Minibinder variants against a molybdopterin-binding domain protein

The target was an oxidoreductase molybdopterin-binding domain-containing protein from Streptomycetaceae, or possibly one domain of it.

Target sequence: MVAVPLAELVLTGDLTRPVRLTVPDLLGWPQHRARVSFDCATSGVRRHRFAGPRLYDVLADAGPGFDPARRKDRLRFLIDVAGADGHRTLLSWAEIDPDFGAAPVLLAVALDDVPLDGDGPQLVLPQDRCGARYVSGIRAIRVDGGYGAGAVAA

Starting minibinder, 63 residues: MSSRARRIRQILKNMLKDGDITQEQFDETWEMIQKLKSAEERREFLILIYLVNRVIKAAKAAQ

In silico complex, binder last:
């Protein structure tokens, strides 16, 4: 009776410790709560409660490939978050890093006290004015240097 | 310490902070976890602790 379907998300990219995580794994970081309101023109205001670890804490633990001798090396890094339904968004590393934007982004494991074991974690951005970046059912998060390899050198 | 063992310890710390378990229960559980021999045993224990936590939280919410 313990056969709970557990969605997996994979952390990949420029990481020293790429990893596959489930919702139970995500309880293994400090937990935070966010109460958010979505102000979408067609649906009116919707209020929800989310709980889970900070995205920063989970990704930092995976060891992004920043050059430790260059504090500014982190500024080029991007975070690509993709859900099971194909919904995708980007964040910058600086957006969530405590030294810079410090945005309190969560990998939520519960929505309105309902666990997300089967659906998978949800991206929560309490600072956003609407829920367009709240990718649900996350399956993949990629961290890498983004445009640094190609865009400037050309 | 394995990354899965560290995650289990954090879950136990969270439960202790929330008053869901006592320090004695924390210590006894952590001792058991350190005797686990394989990554699969740790994974199974992680899932068990998670389910117990969900039951405790549900019971508290029903009060």
């Amino acid at each position: 009776m313990v056969a709970v379907p557990l969605a997996e998300l994979v952390l990949t990219g420029d990481l020293t410790r790429p990893v596959r995580l489930t919702v139970p794994d995500l309880l293994g970081w400090p937990q935070h709560r966010a109460r958010v309101s979505f102000d979408c023109a067609t649906s009116g205001v919707r209020r929800h409660r989310f709980a889970g670890p900070r995205l920063y804490d989970v990704l930092a633990d995976a060891g992004p490939g920043f050059d430790p001798a260059r504090r500014k090396d982190r500024l080029r890094f991007l975070i690509d978050v993709a859900g099971a339904d194909g919904h995708r968004t980007l964040l910058s590393w600086a957006e969530i890093d405590p030294d810079f934007g410090a945005a309190p982004v969560l990998l939520a494991v519960a929505l309105d006290d309902v666990p997300l074991d089967g659906d998978g974690p949800q991206l929560v951005l309490p600072q956003d004015r609407c829920g367009a970046r709240y990718v649900s059912g996350i399956r993949a998060i990629r961290v890498d240097g983004g445009y640094g390899a190609g865009a400037v050198a050309a | 310490m394995s990354s899965r063992a560290r995650r289990i310890r954090q879950i136990l710390k969270n439960m202790l902070k929330d008053g869901d378990i006592t320090q004695e229960q924390f210590d006894e559980t952590w001792e058991m976890i350190q005797k686990l021999k394989s990554a699969e045993e740790r994974r199974e224990f992680l899932i068990l602790i998670y389910l117990v936590n969900r039951v405790i939280k549900a019971a508290k919410a029903a009060q």

The site on the target included a short helical stretch from Val23 to Gly28, the loop after it, and the strand residues Val19 and Leu21. It extended to Arg17 and Asp61, and to loops carrying Val4, Leu6, Pro115 and Asp117.

All structures and binding outcomes here were computed, and none was measured in an assay. Each trial mutated the current lead, initially the starting design, and was compared with it.

1. The I11N/Y50W variant had weaker predicted binding than the current lead. The mutations put a polar amide in place of a hydrophobic side chain on binder helix 1 and enlarged an aromatic ring on helix 3. Neither the variant nor the starting design could be placed reliably on the target, so no contacts explained the difference.

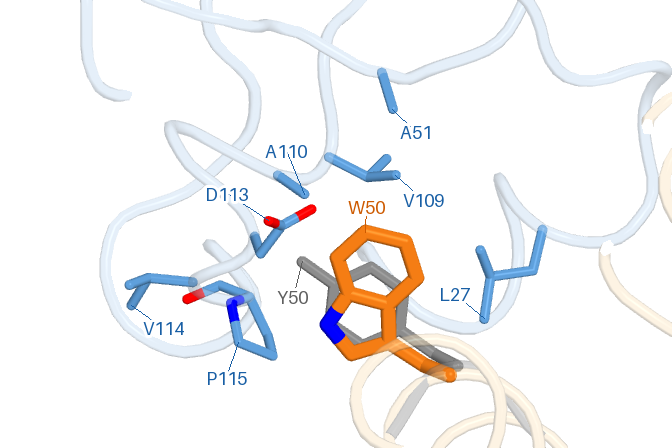
Y50W near target Leu27, Val114 and Pro115, with the old binder laid onto the new pose, the old side chain gray, the new one orange and target residues blue. Here and below, any dashes link polar atoms that lie close in one sampled model; the discussion ignores those that don't recur across predictions.

2. Following Y50I, predicted binding to the target was reduced. Isoleucine kept this helix 3 position hydrophobic but gave up the ring and its hydroxyl. Either might have been useful, but without a trustworthy pose their roles could not be separated.

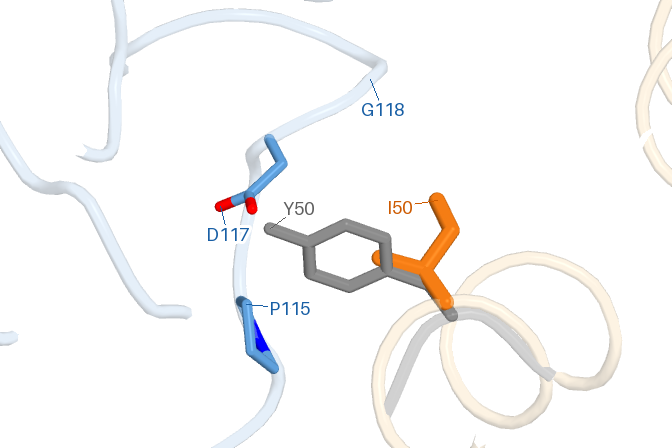
Y50I with target Pro115, Asp117 and Gly118, the old binder superimposed on the new pose.

3. The R7M/Y50R mutant was expected to bind less avidly than the current lead. Helix 1 lost a positive charge, while helix 3 gained one at the expense of its tyrosine. The binder's placement remained uncertain, and either mutation could have been responsible.

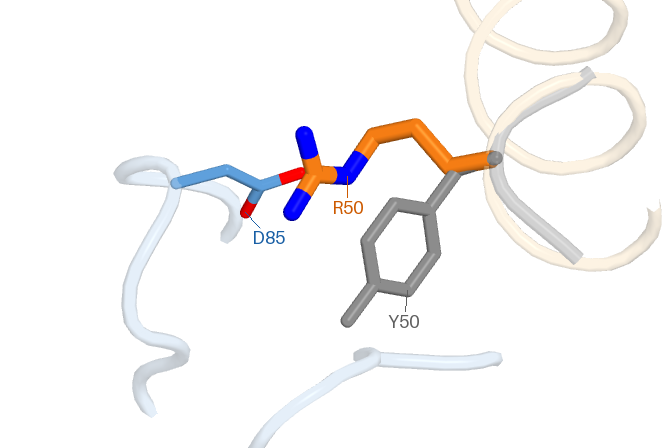
Y50R beside target Asp85, with the old binder overlaid on the new pose.

4. For R7Q/I11V, modelled binding was weaker than that of the current lead. Both mutations shortened side chains on helix 1, the first removing a charge and the second a little hydrocarbon. There was no dependable interface in which to trace their effects.

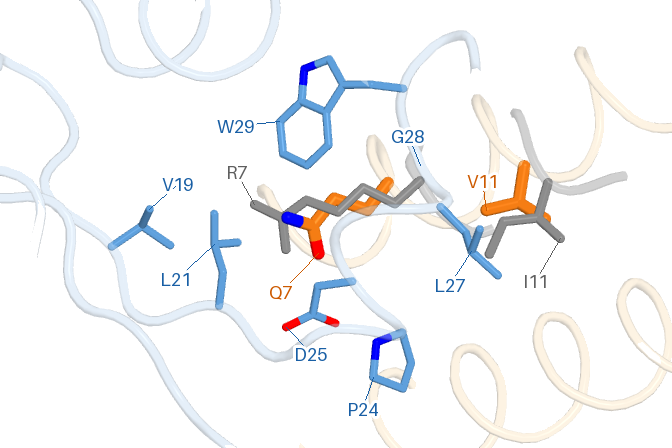
R7Q/I11V with target Leu21, Pro24, Asp25, Leu27 and Trp29.

5. With I11V alone, computed binding was reduced. Trimming one carbon from binder position 11 was therefore unfavorable even with Arg7 retained. This suggested that side-chain size mattered there, although the pose was still unresolved.

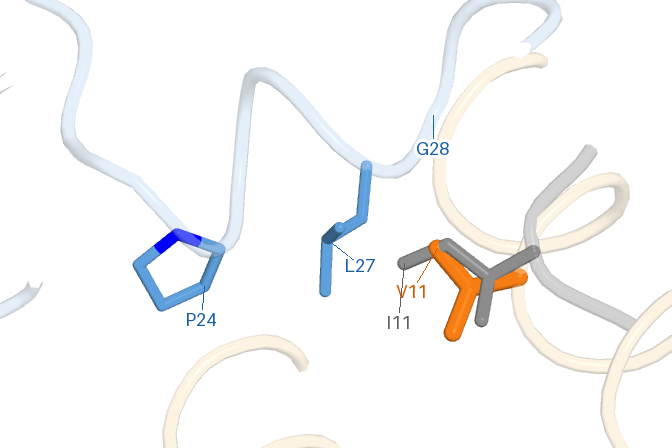
I11V near target Pro24, Leu27 and Gly28.

6. The Q10R/N14E mutant was predicted to hold the target less tightly than the current lead. Neutral amides a turn apart on helix 1 became opposite charges. Such a pair can stabilize a helix, but it brought no well-defined binding mode here, and the loss went unexplained.

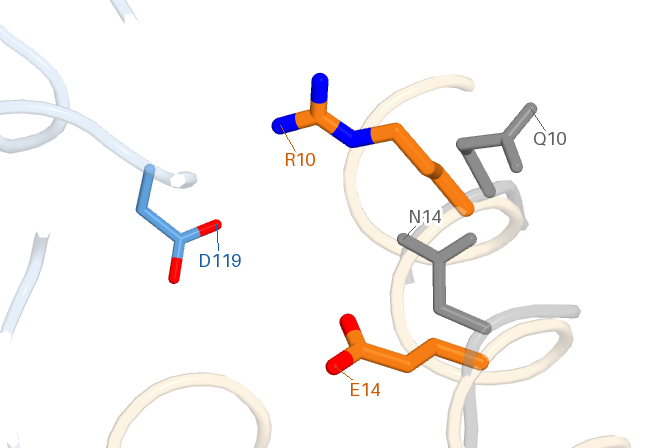
Q10R/N14E and target Asp119, with the old binder laid onto the new pose.

7. The I11L/L46R variant showed weaker computed binding than the current lead. Leucine changed only the branching at position 11, whereas arginine put a charge at a hydrophobic position on helix 3. The latter was chemically more drastic, but with no credible pose, neither could be singled out.

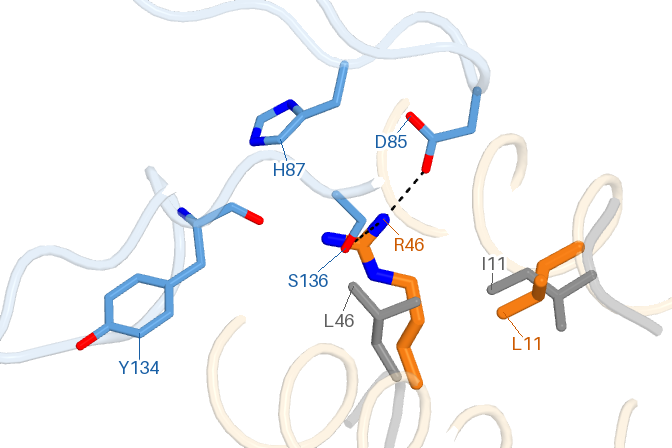
I11L/L46R with target Asp85, His87, Tyr134 and Ser136, the old binder superimposed on the new pose.

8. After Y50M/R54Y, predicted binding fell. The pair effectively moved a tyrosine one turn along helix 3, left a flexible methionine behind and removed a positive charge. Again the complex was too uncertain to interpret, and the starting design remained the current lead.

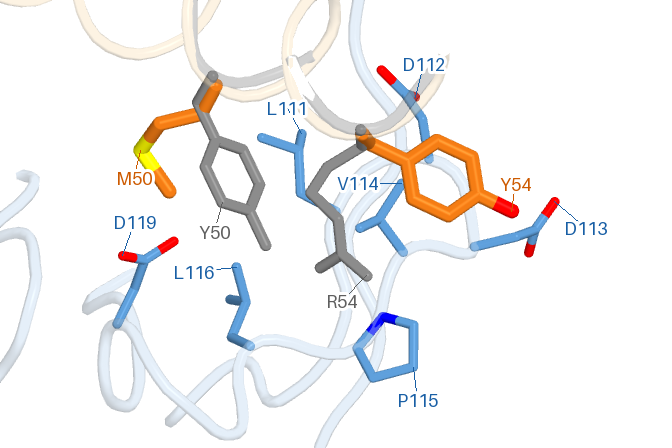
Y50M/R54Y near target Asp113, Val114, Pro115 and Leu116, with the old binder overlaid on the new pose.

9. The Q10G/I11F mutant was expected to bind far more avidly than the current lead. Where the parent had no settled position, helix 1 now lay against the target's short helix. Binder Phe11 rested on target Leu27, and Gly10 just grazed target Leu27 and Gly28. The ring plausibly offered the leucine a broad nonpolar surface, while glycine may have allowed a closer approach. Their contributions were not separated, and both mutations were carried forward.

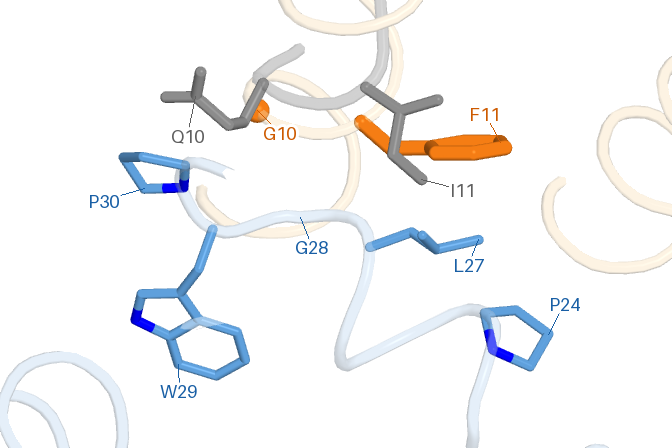
Q10G/I11F with target Pro24, Leu27, Gly28, Trp29 and Pro30.

10. For S3P/I33A, predicted binding was far stronger than that of the current lead. Binder Ser3 had only brushed target Arg17 and Asp61, and Pro3 made no persistent contact. Position 33 on helix 2 had no lasting contact with the target as either isoleucine or alanine. Elsewhere, binder Tyr50 lost its packing against target Val23, so the contacts did not explain the gain. Proline often suits the start of a helix, and alanine might have changed how the binder's helices sat together, but both ideas were conjecture. The pair was kept.

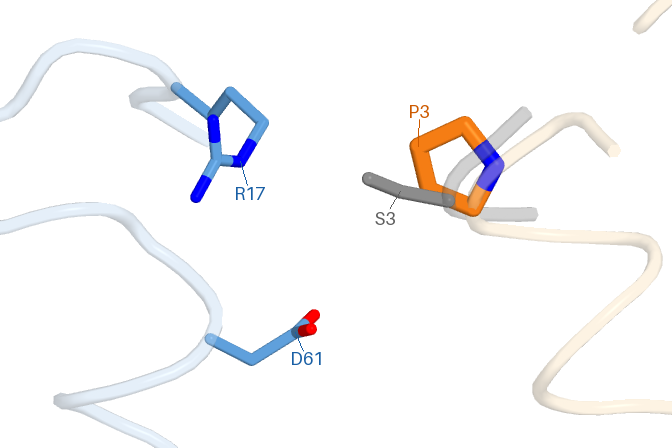
S3P beside target Arg17 and Asp61.

11. Following L46W/R54F, modelled binding was sharply reduced. In the current lead, these helix 3 residues did different jobs: Leu46 lay against target Pro24 and Asp25, and Arg54 formed a salt bridge with target Asp117. The variant could no longer be positioned with confidence. Phenylalanine could not supply the charge pairing, and tryptophan may have been too bulky for the leucine's place, so either or both could have contributed.

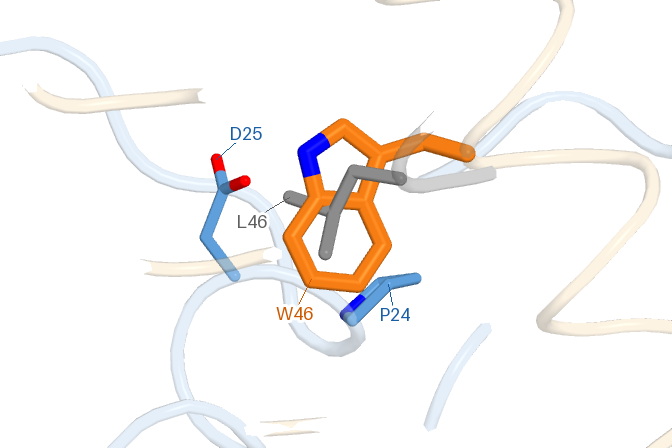
L46W with target Pro24 and Asp25.

12. The N53Y mutant was predicted to bind more avidly than the current lead. Asn53 on helix 3 had made no consistent contact, whereas the tyrosine reached target Leu27, already a partner of binder Phe11. The larger aromatic side chain probably helped bury that leucine between helices 1 and 3. N53Y joined the current lead.

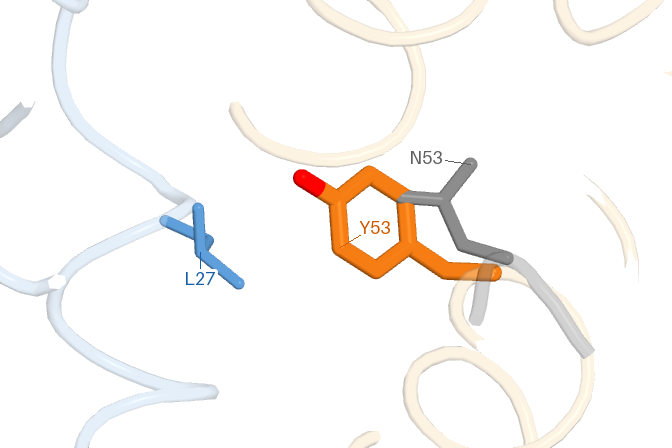
N53Y beside target Leu27.

13. The N14E/R54K variant had far weaker predicted binding than the current lead. Binder Asn14 had hydrogen-bonded to the backbone of target Leu27 and Trp29; glutamate, which lacks the amide's donor group, found no stable partner. Lys54 kept the salt bridge to target Asp117 but lost the arginine's packing against Pro115. The pose also shifted. Binder Arg6 lost its salt bridge to target Asp61, and binder Arg7 gave up its packing and salt bridge with Asp25 to lie against Leu27 and hydrogen-bond to its backbone. A new hydrogen bond from binder Arg4 to the backbone of target Arg20 evidently did not compensate. Asn14 may have held helix 1 in register, though its mutation was not tested alone.

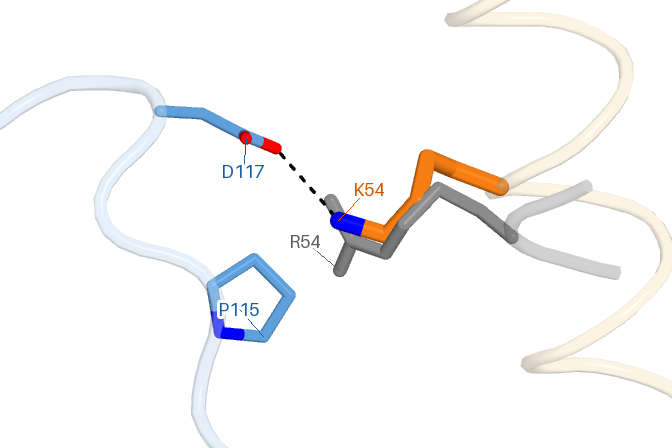
R54K with target Pro115 and Asp117.

14. After R54G, computed binding dropped steeply. Glycine removed the side chain that had lain against target Pro115 and paired with Asp117, and the binder's placement became unreliable. This single mutation showed that position 54 mattered in its own right. The lost interactions were a likely cause, although glycine may also have loosened helix 3.

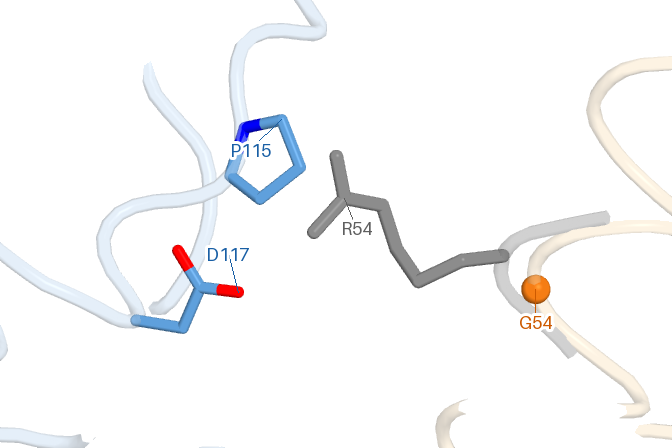
R54G near target Pro115 and Asp117, with the variant laid onto the earlier design's pose.

15. The F11L mutant was expected to bind about as well as the current lead. Leucine at this helix 1 position met target Leu27, as phenylalanine had, so an aromatic ring appeared unnecessary. That hinted that L46R had been the liability in trial 7, though the background there was different. The current lead kept Phe11.

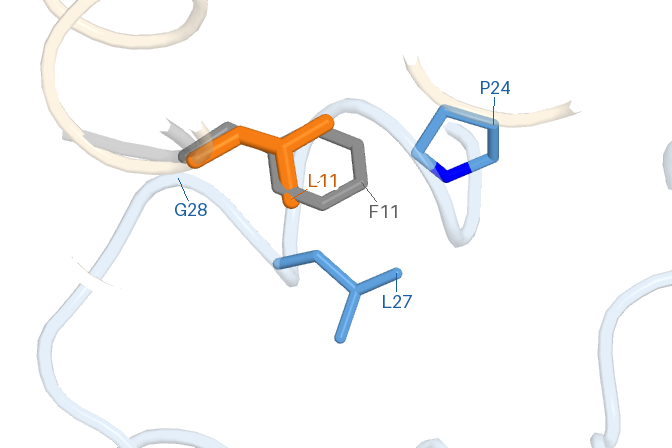
F11L with target Pro24, Leu27 and Gly28.

16. For F11I/Y53F, modelled binding was far weaker than that of the current lead. Both binder positions touched target Leu27 before and after, so the contacts did not account for the loss. Isoleucine branches closer to the backbone than leucine or phenylalanine and may have fitted less well. The hydroxyl of Tyr53 might also have mattered, although it showed no hydrogen bond to the target. Neither mutation was retained.

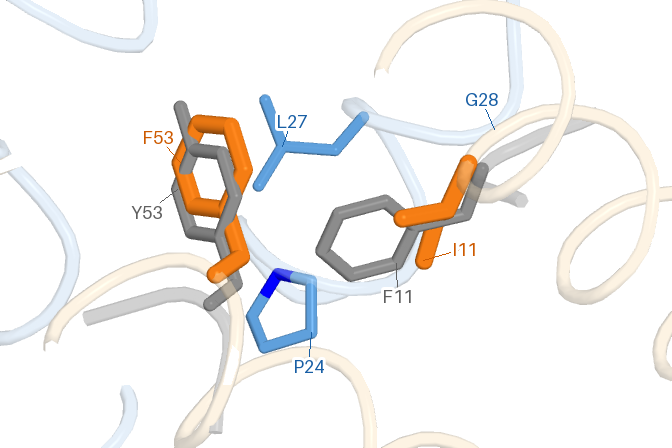
F11I/Y53F with target Pro24, Leu27 and Gly28.

The best design overall came from trial 12 and carried S3P/Q10G/I11F/I33A/N53Y. Its predicted binding was far stronger than that of the starting design, and its interface was modelled with confidence.

Final sequence: MSPRARRIRGFLKNMLKDGDITQEQFDETWEMAQKLKSAEERREFLILIYLVYRVIKAAKAAQ

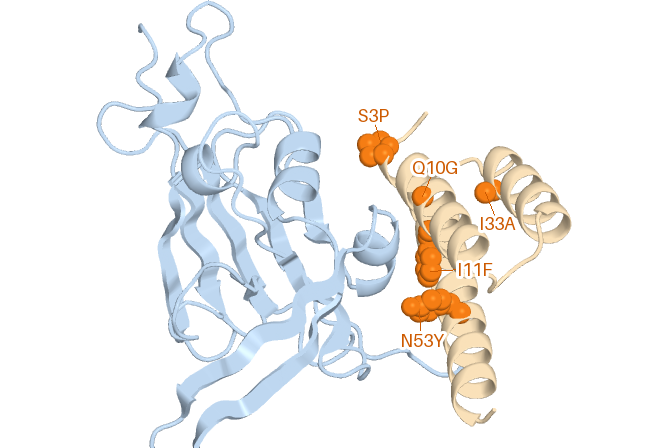
The whole final complex, with the target pale blue, the binder pale orange and the side chains that differ from the start as orange spheres.

Taken together, the predictions favored a binder that surrounded target Leu27 with substantial hydrophobic side chains: phenylalanine or leucine at position 11, and tyrosines at 50 and 53. Tyr50 also lay against target Pro24 and Asp117 and hydrogen-bonded to the latter. Along helix 3, binder Leu46 covered target Pro24 and Asp25, while Ile47 and Leu51, neither of them varied, met target Leu6 and Val4 respectively.

Around that patch, the favored design used polar side chains with specific partners. Binder Arg54 supplied both a charge for target Asp117 and packing for Pro115, and binder Asn14 offered an amide to the target backbone. Binder Arg7 paired with target Asp25 while lying along Leu21 and Trp29, and binder Arg6 paired with target Asp61 despite the like charge of target Arg17 nearby. Gly10, Pro3 and Ala33 belonged to favorable pairs of mutations, but their individual value remained unknown.

The predictions disfavored glycine at binder position 54 and, in the starting background, valine at 11 and isoleucine at 50. They also argued strongly against L46W/R54F, N14E/R54K and F11I/Y53F as pairs. Keeping a contact was not always enough to keep predicted binding, so this surface seemed to call for particular side-chain shapes as well as suitable charge and hydrophobicity.